# A nanobody against SecA, mutation by mutation

The target is the preprotein translocase subunit SecA from Legionellaceae.

Target sequence: MNDELDSKKMNEMDILRLFYDEMVAQGVTREQVFLSIEEEAAAKLSQKIKAPVSVEDAQKLADICIANEWLERTTADPNYKYLSLTENGLQIVLVNQYT

Starting nanobody, numbered sequentially along its chain: EVQLVESGGGLVQPGGSLRLSCAASGRISSFYIMAWYRQAPGKGRELVAGILSSGSTDYADSVKGRFTISRDNAKNTLYLQMNSLRPEDTAVYYCVATNRVIIGFSFDDPEFYEYWGQGTLVTVSS

Computed backbone of the complex, before any changes:
């Protein structure tokens, strides 16, 4: 049975939750989890929010997270590979999860 | 410190088979991804096969149906079964691994792998 989509537009919290969900699933710390925004990551987001997600949309949200210092780049070249969750980013997810 | 040591390389005729092994000094169950890479003379390193901690696998198109990656956590060993070998499979084969968990991962990104073995030579020639 389909629930009617009263879905929120995808936002930057959906990006941060990918990290947290993977930390829990793998039993690892934030320093061990990275995000590379290519087709597979966009597909995971699409399934979580029940709406199409393009790589470009996910990259725009990652830019917001980087600007807020919730994510950081770990490579020398400016790309969307191996993005890391900062301590501030983890705190944002944890507050949002427990409100 | 993690060390990866490959074995099982050698000279084999076309159409033959070899099984490569990779022993690890740490527990292989703690690696998120393990893989086999190869490097032919005068060429770059290329992915052969990869395996996730979940057991999911992927293969380079050139080896699909001929090669099988597997691992045995109890023996702490990664394997590559190579069947129907061809002269173009001649290369040094490397065992690689990482503890890094990547959302949206690609096996075919050599920067991802923190640990590289010394390599084992496979020569396919009549």

All structures and binding changes described here are computational predictions, not experimental observations.

## The contacts at target Q26 and Y82

The first step alters the binder by Y32F and D109L. Y32 in CDR1 rests against target Q26, while D109 in CDR3 forms a salt bridge with target K81 and a hydrogen bond to target Y82. The predicted grip stays about as it was, so the starting design remains the parent. F32 now only grazes Q26, and L109 merely brushes target E38. The aspartate's polar contacts appear dispensable here.

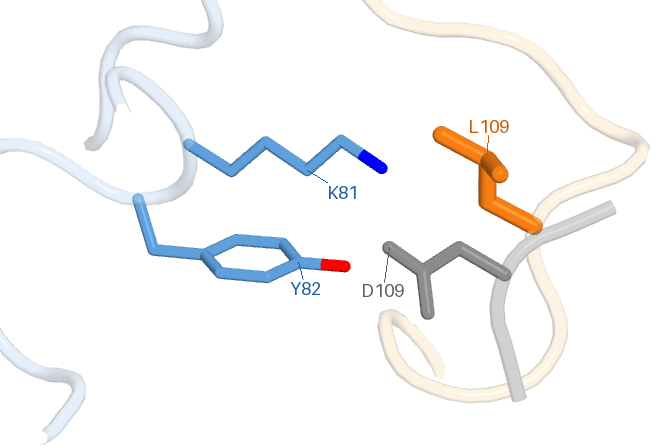
D109L near target K81 and Y82, with the old side chain gray, the new one orange and target residues blue. The close-ups each come from a single predicted structure, whose polar contacts are dashed; the text follows the consensus of the predictions, so the two can differ.

Next come F31L, at a position with no lasting target contact, and S53N, where the CDR2 serine just reaches target Q26. The model expects improved binding, and both mutations enter the parent. N53 hydrogen-bonds to Q26, plausibly because its longer side chain spans the gap, while L31 stays off the target. Binder I103 also gains target K48, and the backbone of binder F105 bonds to target K44, so the credit cannot be assigned.

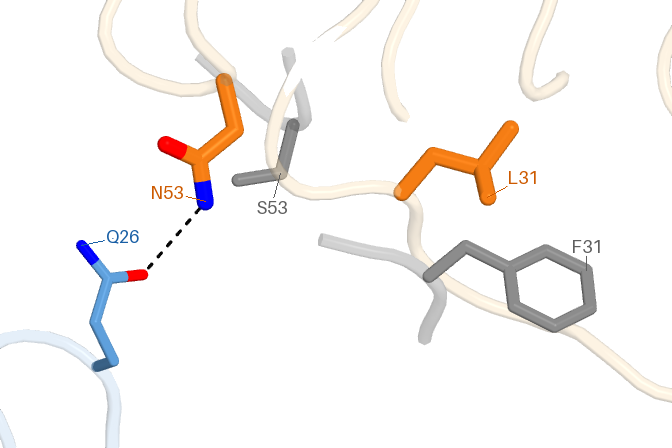
S53N and F31L, shown with target Q26.

## CDR3 along target F34, E40 and K44

S56T changes a residue without steady contacts, and F105I changes the one whose backbone bonds to target K44. This variant is predicted to be a looser binder than the parent and is dropped. I105 loses that bond and only skims target E40, while binder I103 trades target K48 for F19. The loop may have shifted, but either mutation could be responsible.

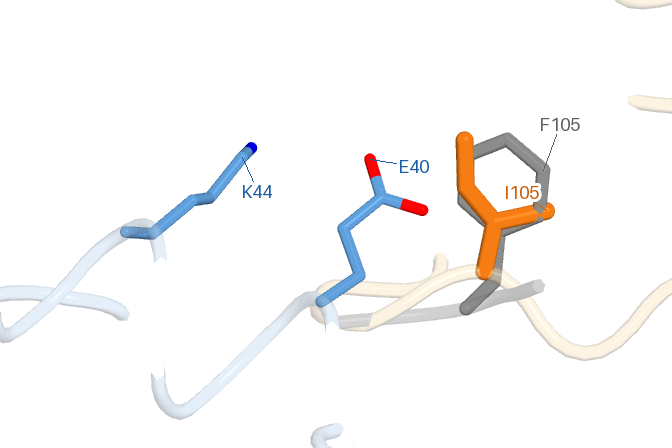
F105I beside target E40 and K44.

R100I replaces an arginine lying against target F34 and Y82, and F107K replaces a ring with no regular partner. The predicted effect is unfavorable, and the parent stands. I100 keeps only F34, binder I103 loses its backbone bond to target S36, and binder N53 releases target Q26. Branching near the backbone at 100 may disturb the loop, though the new charge at 107 could also matter.

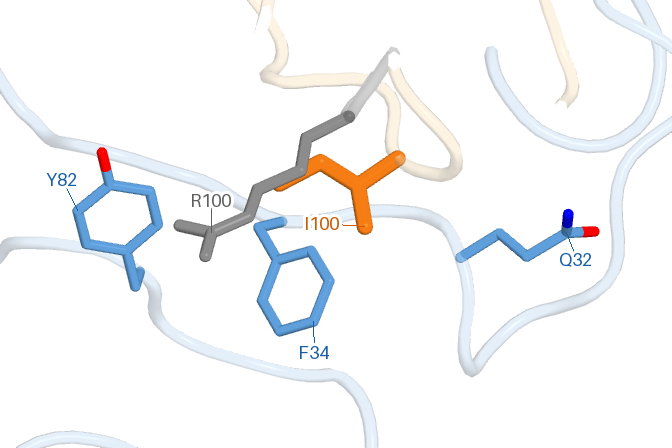
R100I with target Q32, F34 and Y82.

I33A shortens a side chain that does not engage the target, and S106D changes a serine lightly touching target E40 and K44. The pair is predicted to enhance affinity and is carried forward. Neither new residue holds a steady contact. Binder I103 exchanges target K48 for F19, and binder F105 loses its bond to K44. These contacts do not explain the gain.

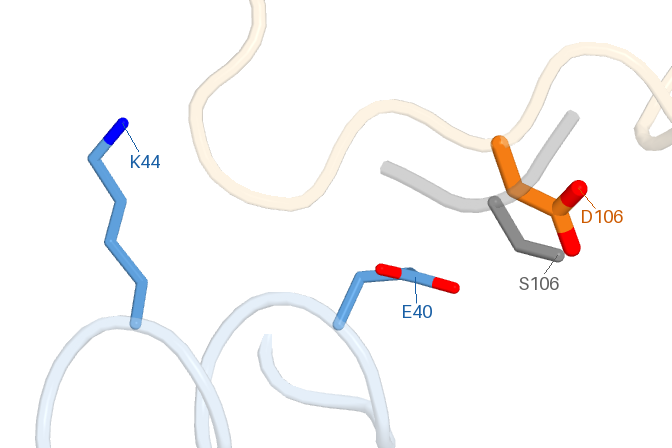
S106D near target E40 and K44.

The binder is now altered by G104K and F112Q. G104 skirts target S36, E40 and A41, while F112 leans on target S36 and Y82, bonding to the latter through its backbone. The modelled grip loosens greatly, and neither is kept. K104 lies against E40 and Q112 hydrogen-bonds to Y82, but binder I103 loses target L18 and F19. Putting a side chain on the glycine may lever its neighbor away from these hydrophobic partners.

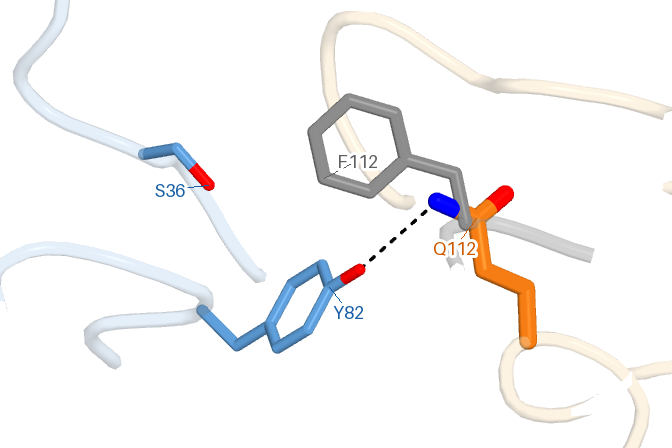
F112Q beside target S36 and Y82.

R100K changes the arginine on target F34 and Y82, and F112T the ring on target S36 and Y82. Given both, the model expects essentially unaltered binding, so the parent stays. K100 retains F34, and T112 and binder D109 hydrogen-bond to Y82. Position 112 apparently needs no ring, which points toward G104K as the problem in the previous step.

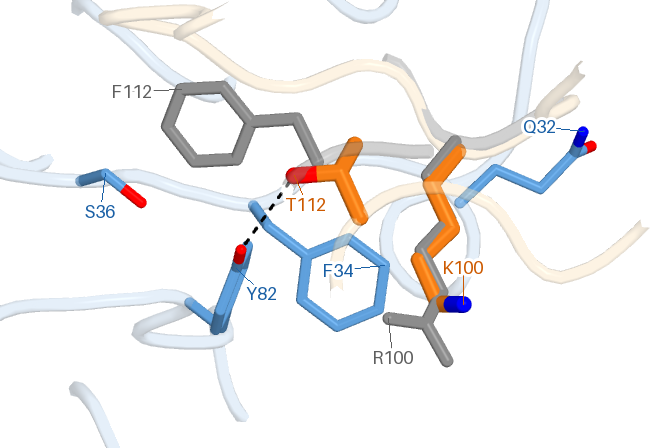
R100K and F112T with target Q32, F34, S36 and Y82.

## CDR1 and the flanks of CDR3

Y32S removes the ring resting on target Q26, and D109Y replaces the aspartate that pairs with target K81 and sits near the like-charged target E38. Binding is predicted to be far looser, and the variant is discarded. Y109 meets target Y82, but binder R100 and I102 lose it, and neither S32 nor binder N53 holds Q26. Since F32 and L109 are tolerated, the cause may be the missing ring at 32, crowding at 109, or both.

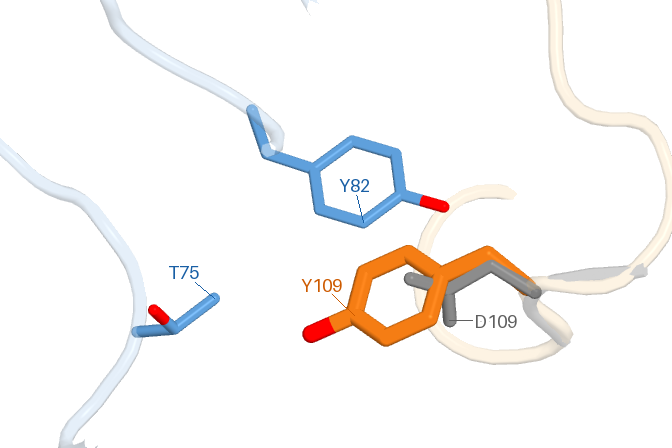
D109Y with target T75 and Y82, the old binder overlaid on the new pose.

M34R and N99S both change binder residues without persistent target contacts. Their computed effect is about nil, and the parent is retained. Neither replacement finds a partner, which fits the flat result.

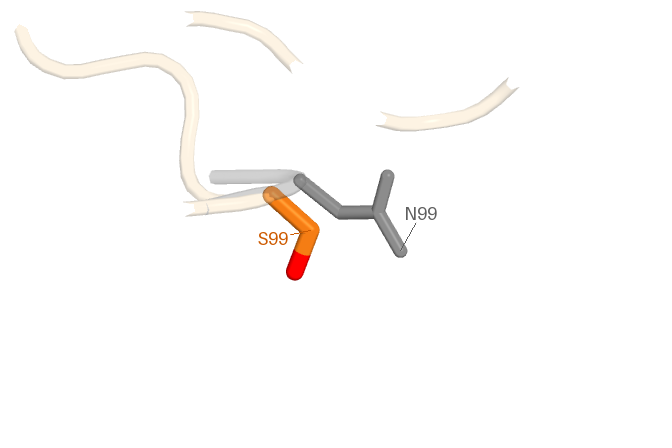
N99S, with no target residue near enough to draw.

## CDR3 between the target's strand and helices

V101W and I103Y enlarge residues whose backbones pair with the target, V101 with Q32 and F34, and I103 with F34 and S36. The valine also touches target E22, Q26 and V33, and the isoleucine nestles among target L18, F19, E22, V33, L35 and K44. The pair is predicted to lower affinity sharply and is rejected. The model cannot place this binder reliably. Large rings probably do not fit these sites while the backbones stay paired.

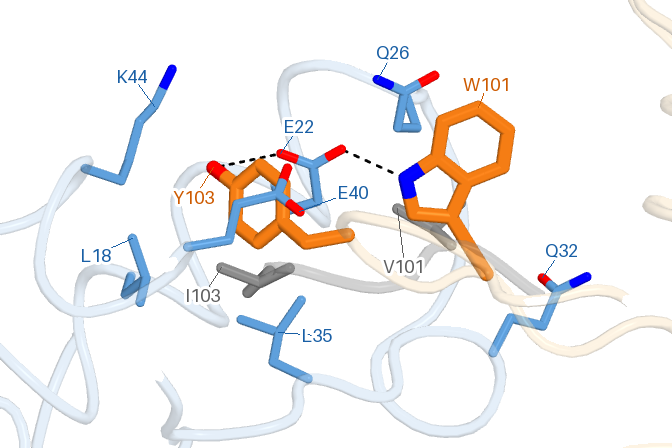
V101W and I103Y with target L18, E22, Q26, Q32, L35, E40 and K44.

The next mutations are R100Q, at the contact with target F34 and Y82, and V101L, against target E22, Q26 and V33. The predicted grip is much weakened, leaving the parent in place. L101 keeps the valine's contacts and backbone bonds, Q100 keeps only F34, and binder N53 loses Q26. Such modest changes hardly explain so large a drop, though leucine may be too long for this site.

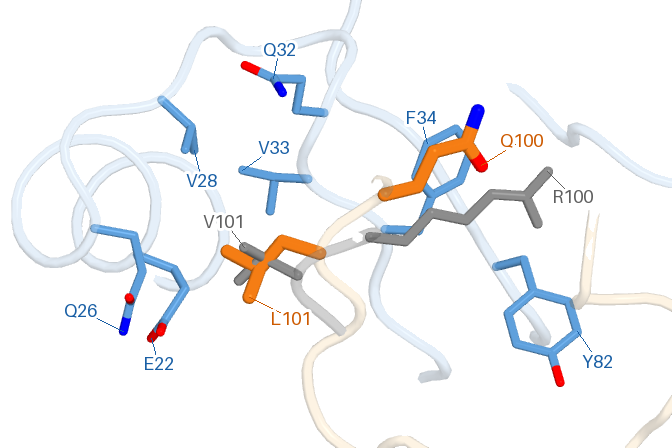
R100Q and V101L with target E22, Q26, V33, F34 and Y82.

## The rim at target Y82, E40 and Q26

D108S removes a charge with no steady target partner, and F112N replaces the ring against target S36 and Y82. The model expects better binding, and this becomes the parent. N112 keeps the backbone bond to Y82 and adds further hydrogen bonding to it, while S108 stays free. A compact amide may suit the tyrosine, and shedding an acid may help near an acidic surface, but the effects are not separated.

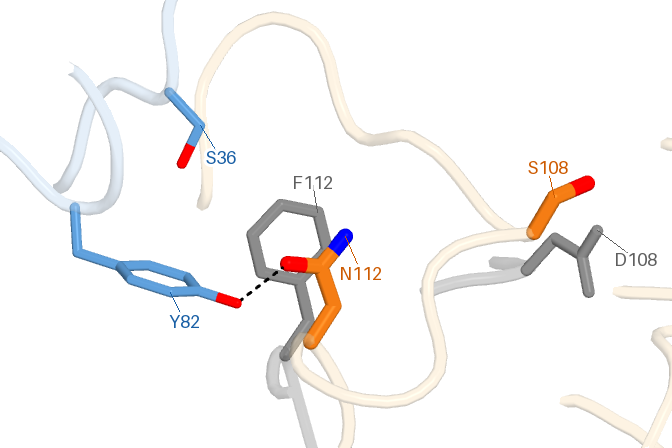
F112N and D108S with target S36 and Y82.

N53Y replaces the asparagine bonded to target Q26, and D106N neutralizes an aspartate now close to target E38 and E40. The variant is expected to be on par with the parent and is not adopted. Y53 loses Q26, while N106 touches E40 without charge repulsion. A loss and a gain may cancel, or neither may matter much.

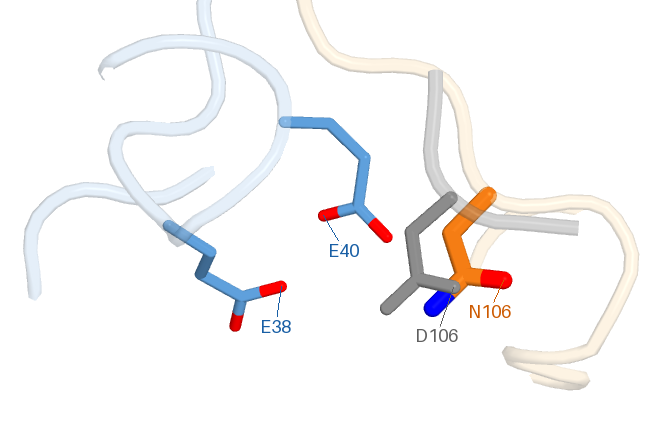
D106N near target E38 and E40.

Y32P takes the ring off target Q26, and E111D shortens a glutamate that forms a salt bridge with target K81 and a backbone bond to target Y82. The modelled effect is unfavorable, so both are dropped. P32 touches target V28, CDR2 rearranges around Q26, and D111 loses K81 and scarcely reaches Y82. Aspartate may be too short, and the ring at 32 may again be missed.

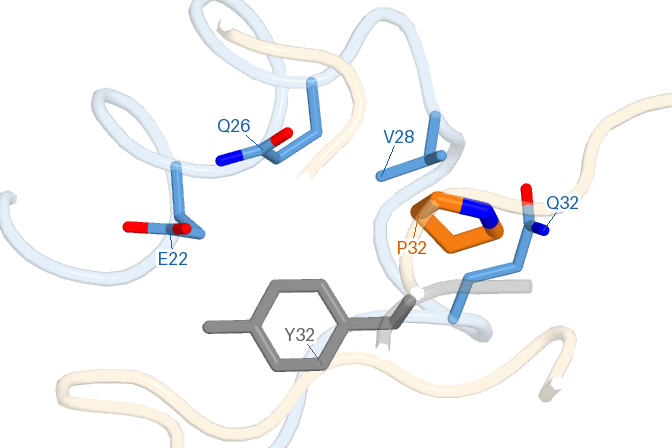
Y32P with target E22, Q26, V28 and Q32.

## The CDR3 strand and its returning loop

R100Y changes the residue on target F34 and Y82, and F105L one that only brushes target E40. The pair is predicted to roughly preserve affinity, and the parent is unchanged. Y100 keeps F34, and L105 still just brushes E40. A positive charge at 100 therefore seems unnecessary.

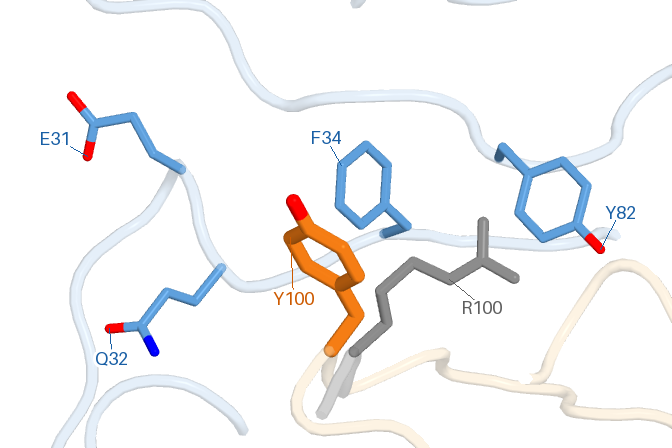
R100Y with target E31, Q32, F34 and Y82.

N53R alters the hydrogen-bond partner of target Q26, and I103H the side chain seated among target L18, F19, V33 and L35. The computed grip loosens drastically, and the variant is set aside. No dependable bound arrangement emerges. A polar imidazole in that hydrophobic pocket is the likelier cause, although the arginine is not tested alone.

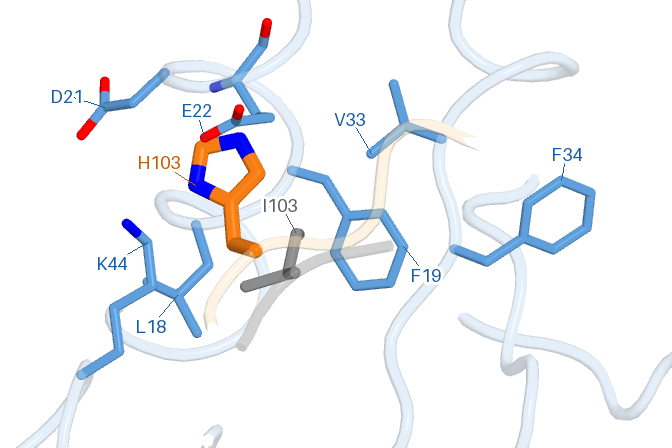
I103H, laid onto the earlier design's pose, with target L18, F19, E22, V33, F34 and K44.

R100Q and V101L return on the current parent, where R100 still meets target F34 and Y82, and V101 meets target E22, Q26 and V33. The model expects greatly diminished binding, and again neither is kept. This time it finds no convincing placement. Because position 100 accepts lysine and tyrosine, suspicion falls mainly on the leucine.

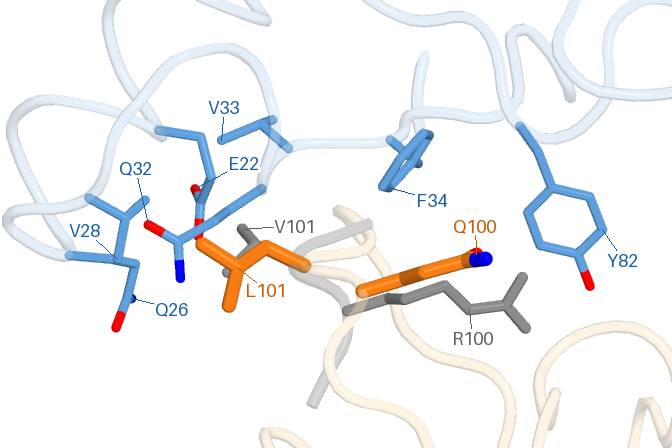
V101L and R100Q beside target E22, Q26, V33, F34 and Y82.

F105I, at the glancing contact with target E40, now comes with P110E, at a proline without steady contacts. This binder is predicted to be tighter than the parent and replaces it. I105 still grazes E40 and E110 has no partner, but binder D109 and E111 gain contacts with target Y82 as binder R100 loses it, and binder D106 leaves E40. Removing the proline may let the loop resettle. F105I accompanies a predicted loss when paired with S56T, so context or the partner mutation seems decisive.

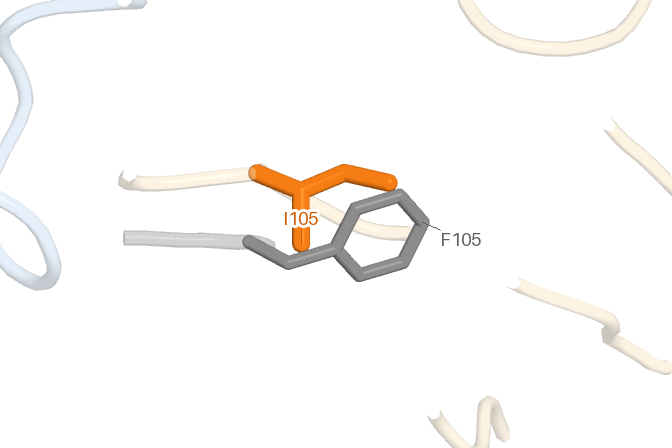
F105I, with no target residue close enough to show.

I102P replaces an isoleucine lying against target Y82, and N112G removes the amide that hydrogen-bonds to the same tyrosine. The pair is predicted to lower affinity severely and is rejected. The model gives no trustworthy complex. Proline may distort the strand between binder V101 and I103, and both mutations could strip support from Y82.

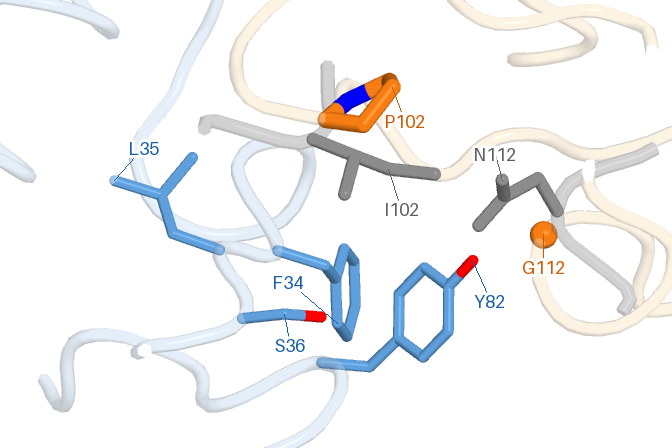
I102P and N112G with target F34, L35, S36 and Y82.

## The interface as a whole

The best design carries F31L, I33A, S53N, F105I, S106D, D108S, P110E and F112N. It is predicted to bind far better than the start, with a confidently modelled interface.

Final sequence: EVQLVESGGGLVQPGGSLRLSCAASGRISSLYAMAWYRQAPGKGRELVAGILNSGSTDYADSVKGRFTISRDNAKNTLYLQMNSLRPEDTAVYYCVATNRVIIGIDFSDEENYEYWGQGTLVTVSS

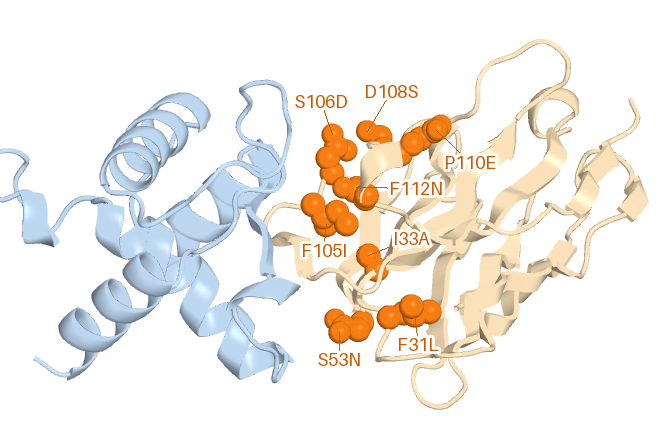
The final complex, with the target pale blue, the binder pale orange and side chains that differ from the start as orange spheres.

The predictions favor a CDR3 that pairs its backbone with target Q32, F34 and S36 and presents compact, branched hydrophobic side chains: V101 against target E22, Q26 and V33, I102 against target Y82, and I103 among target L18, V33 and L35. Glycine appears to be the safe choice at binder position 104.

Around this core, they favor a binder with an aromatic ring at 32 beside target Q26, a small polar residue such as asparagine at 112 for target Y82, and glutamate at 111 to reach target K81. Binder N53 and D109 add polar contacts but seem replaceable, and position 100 can meet target F34 with arginine, lysine or tyrosine.

The predictions argue against larger side chains at binder positions 101 and 103, proline at 102, lysine at 104 and loss of the ring at 32. Since every step changes two residues, each of these preferences remains an inference.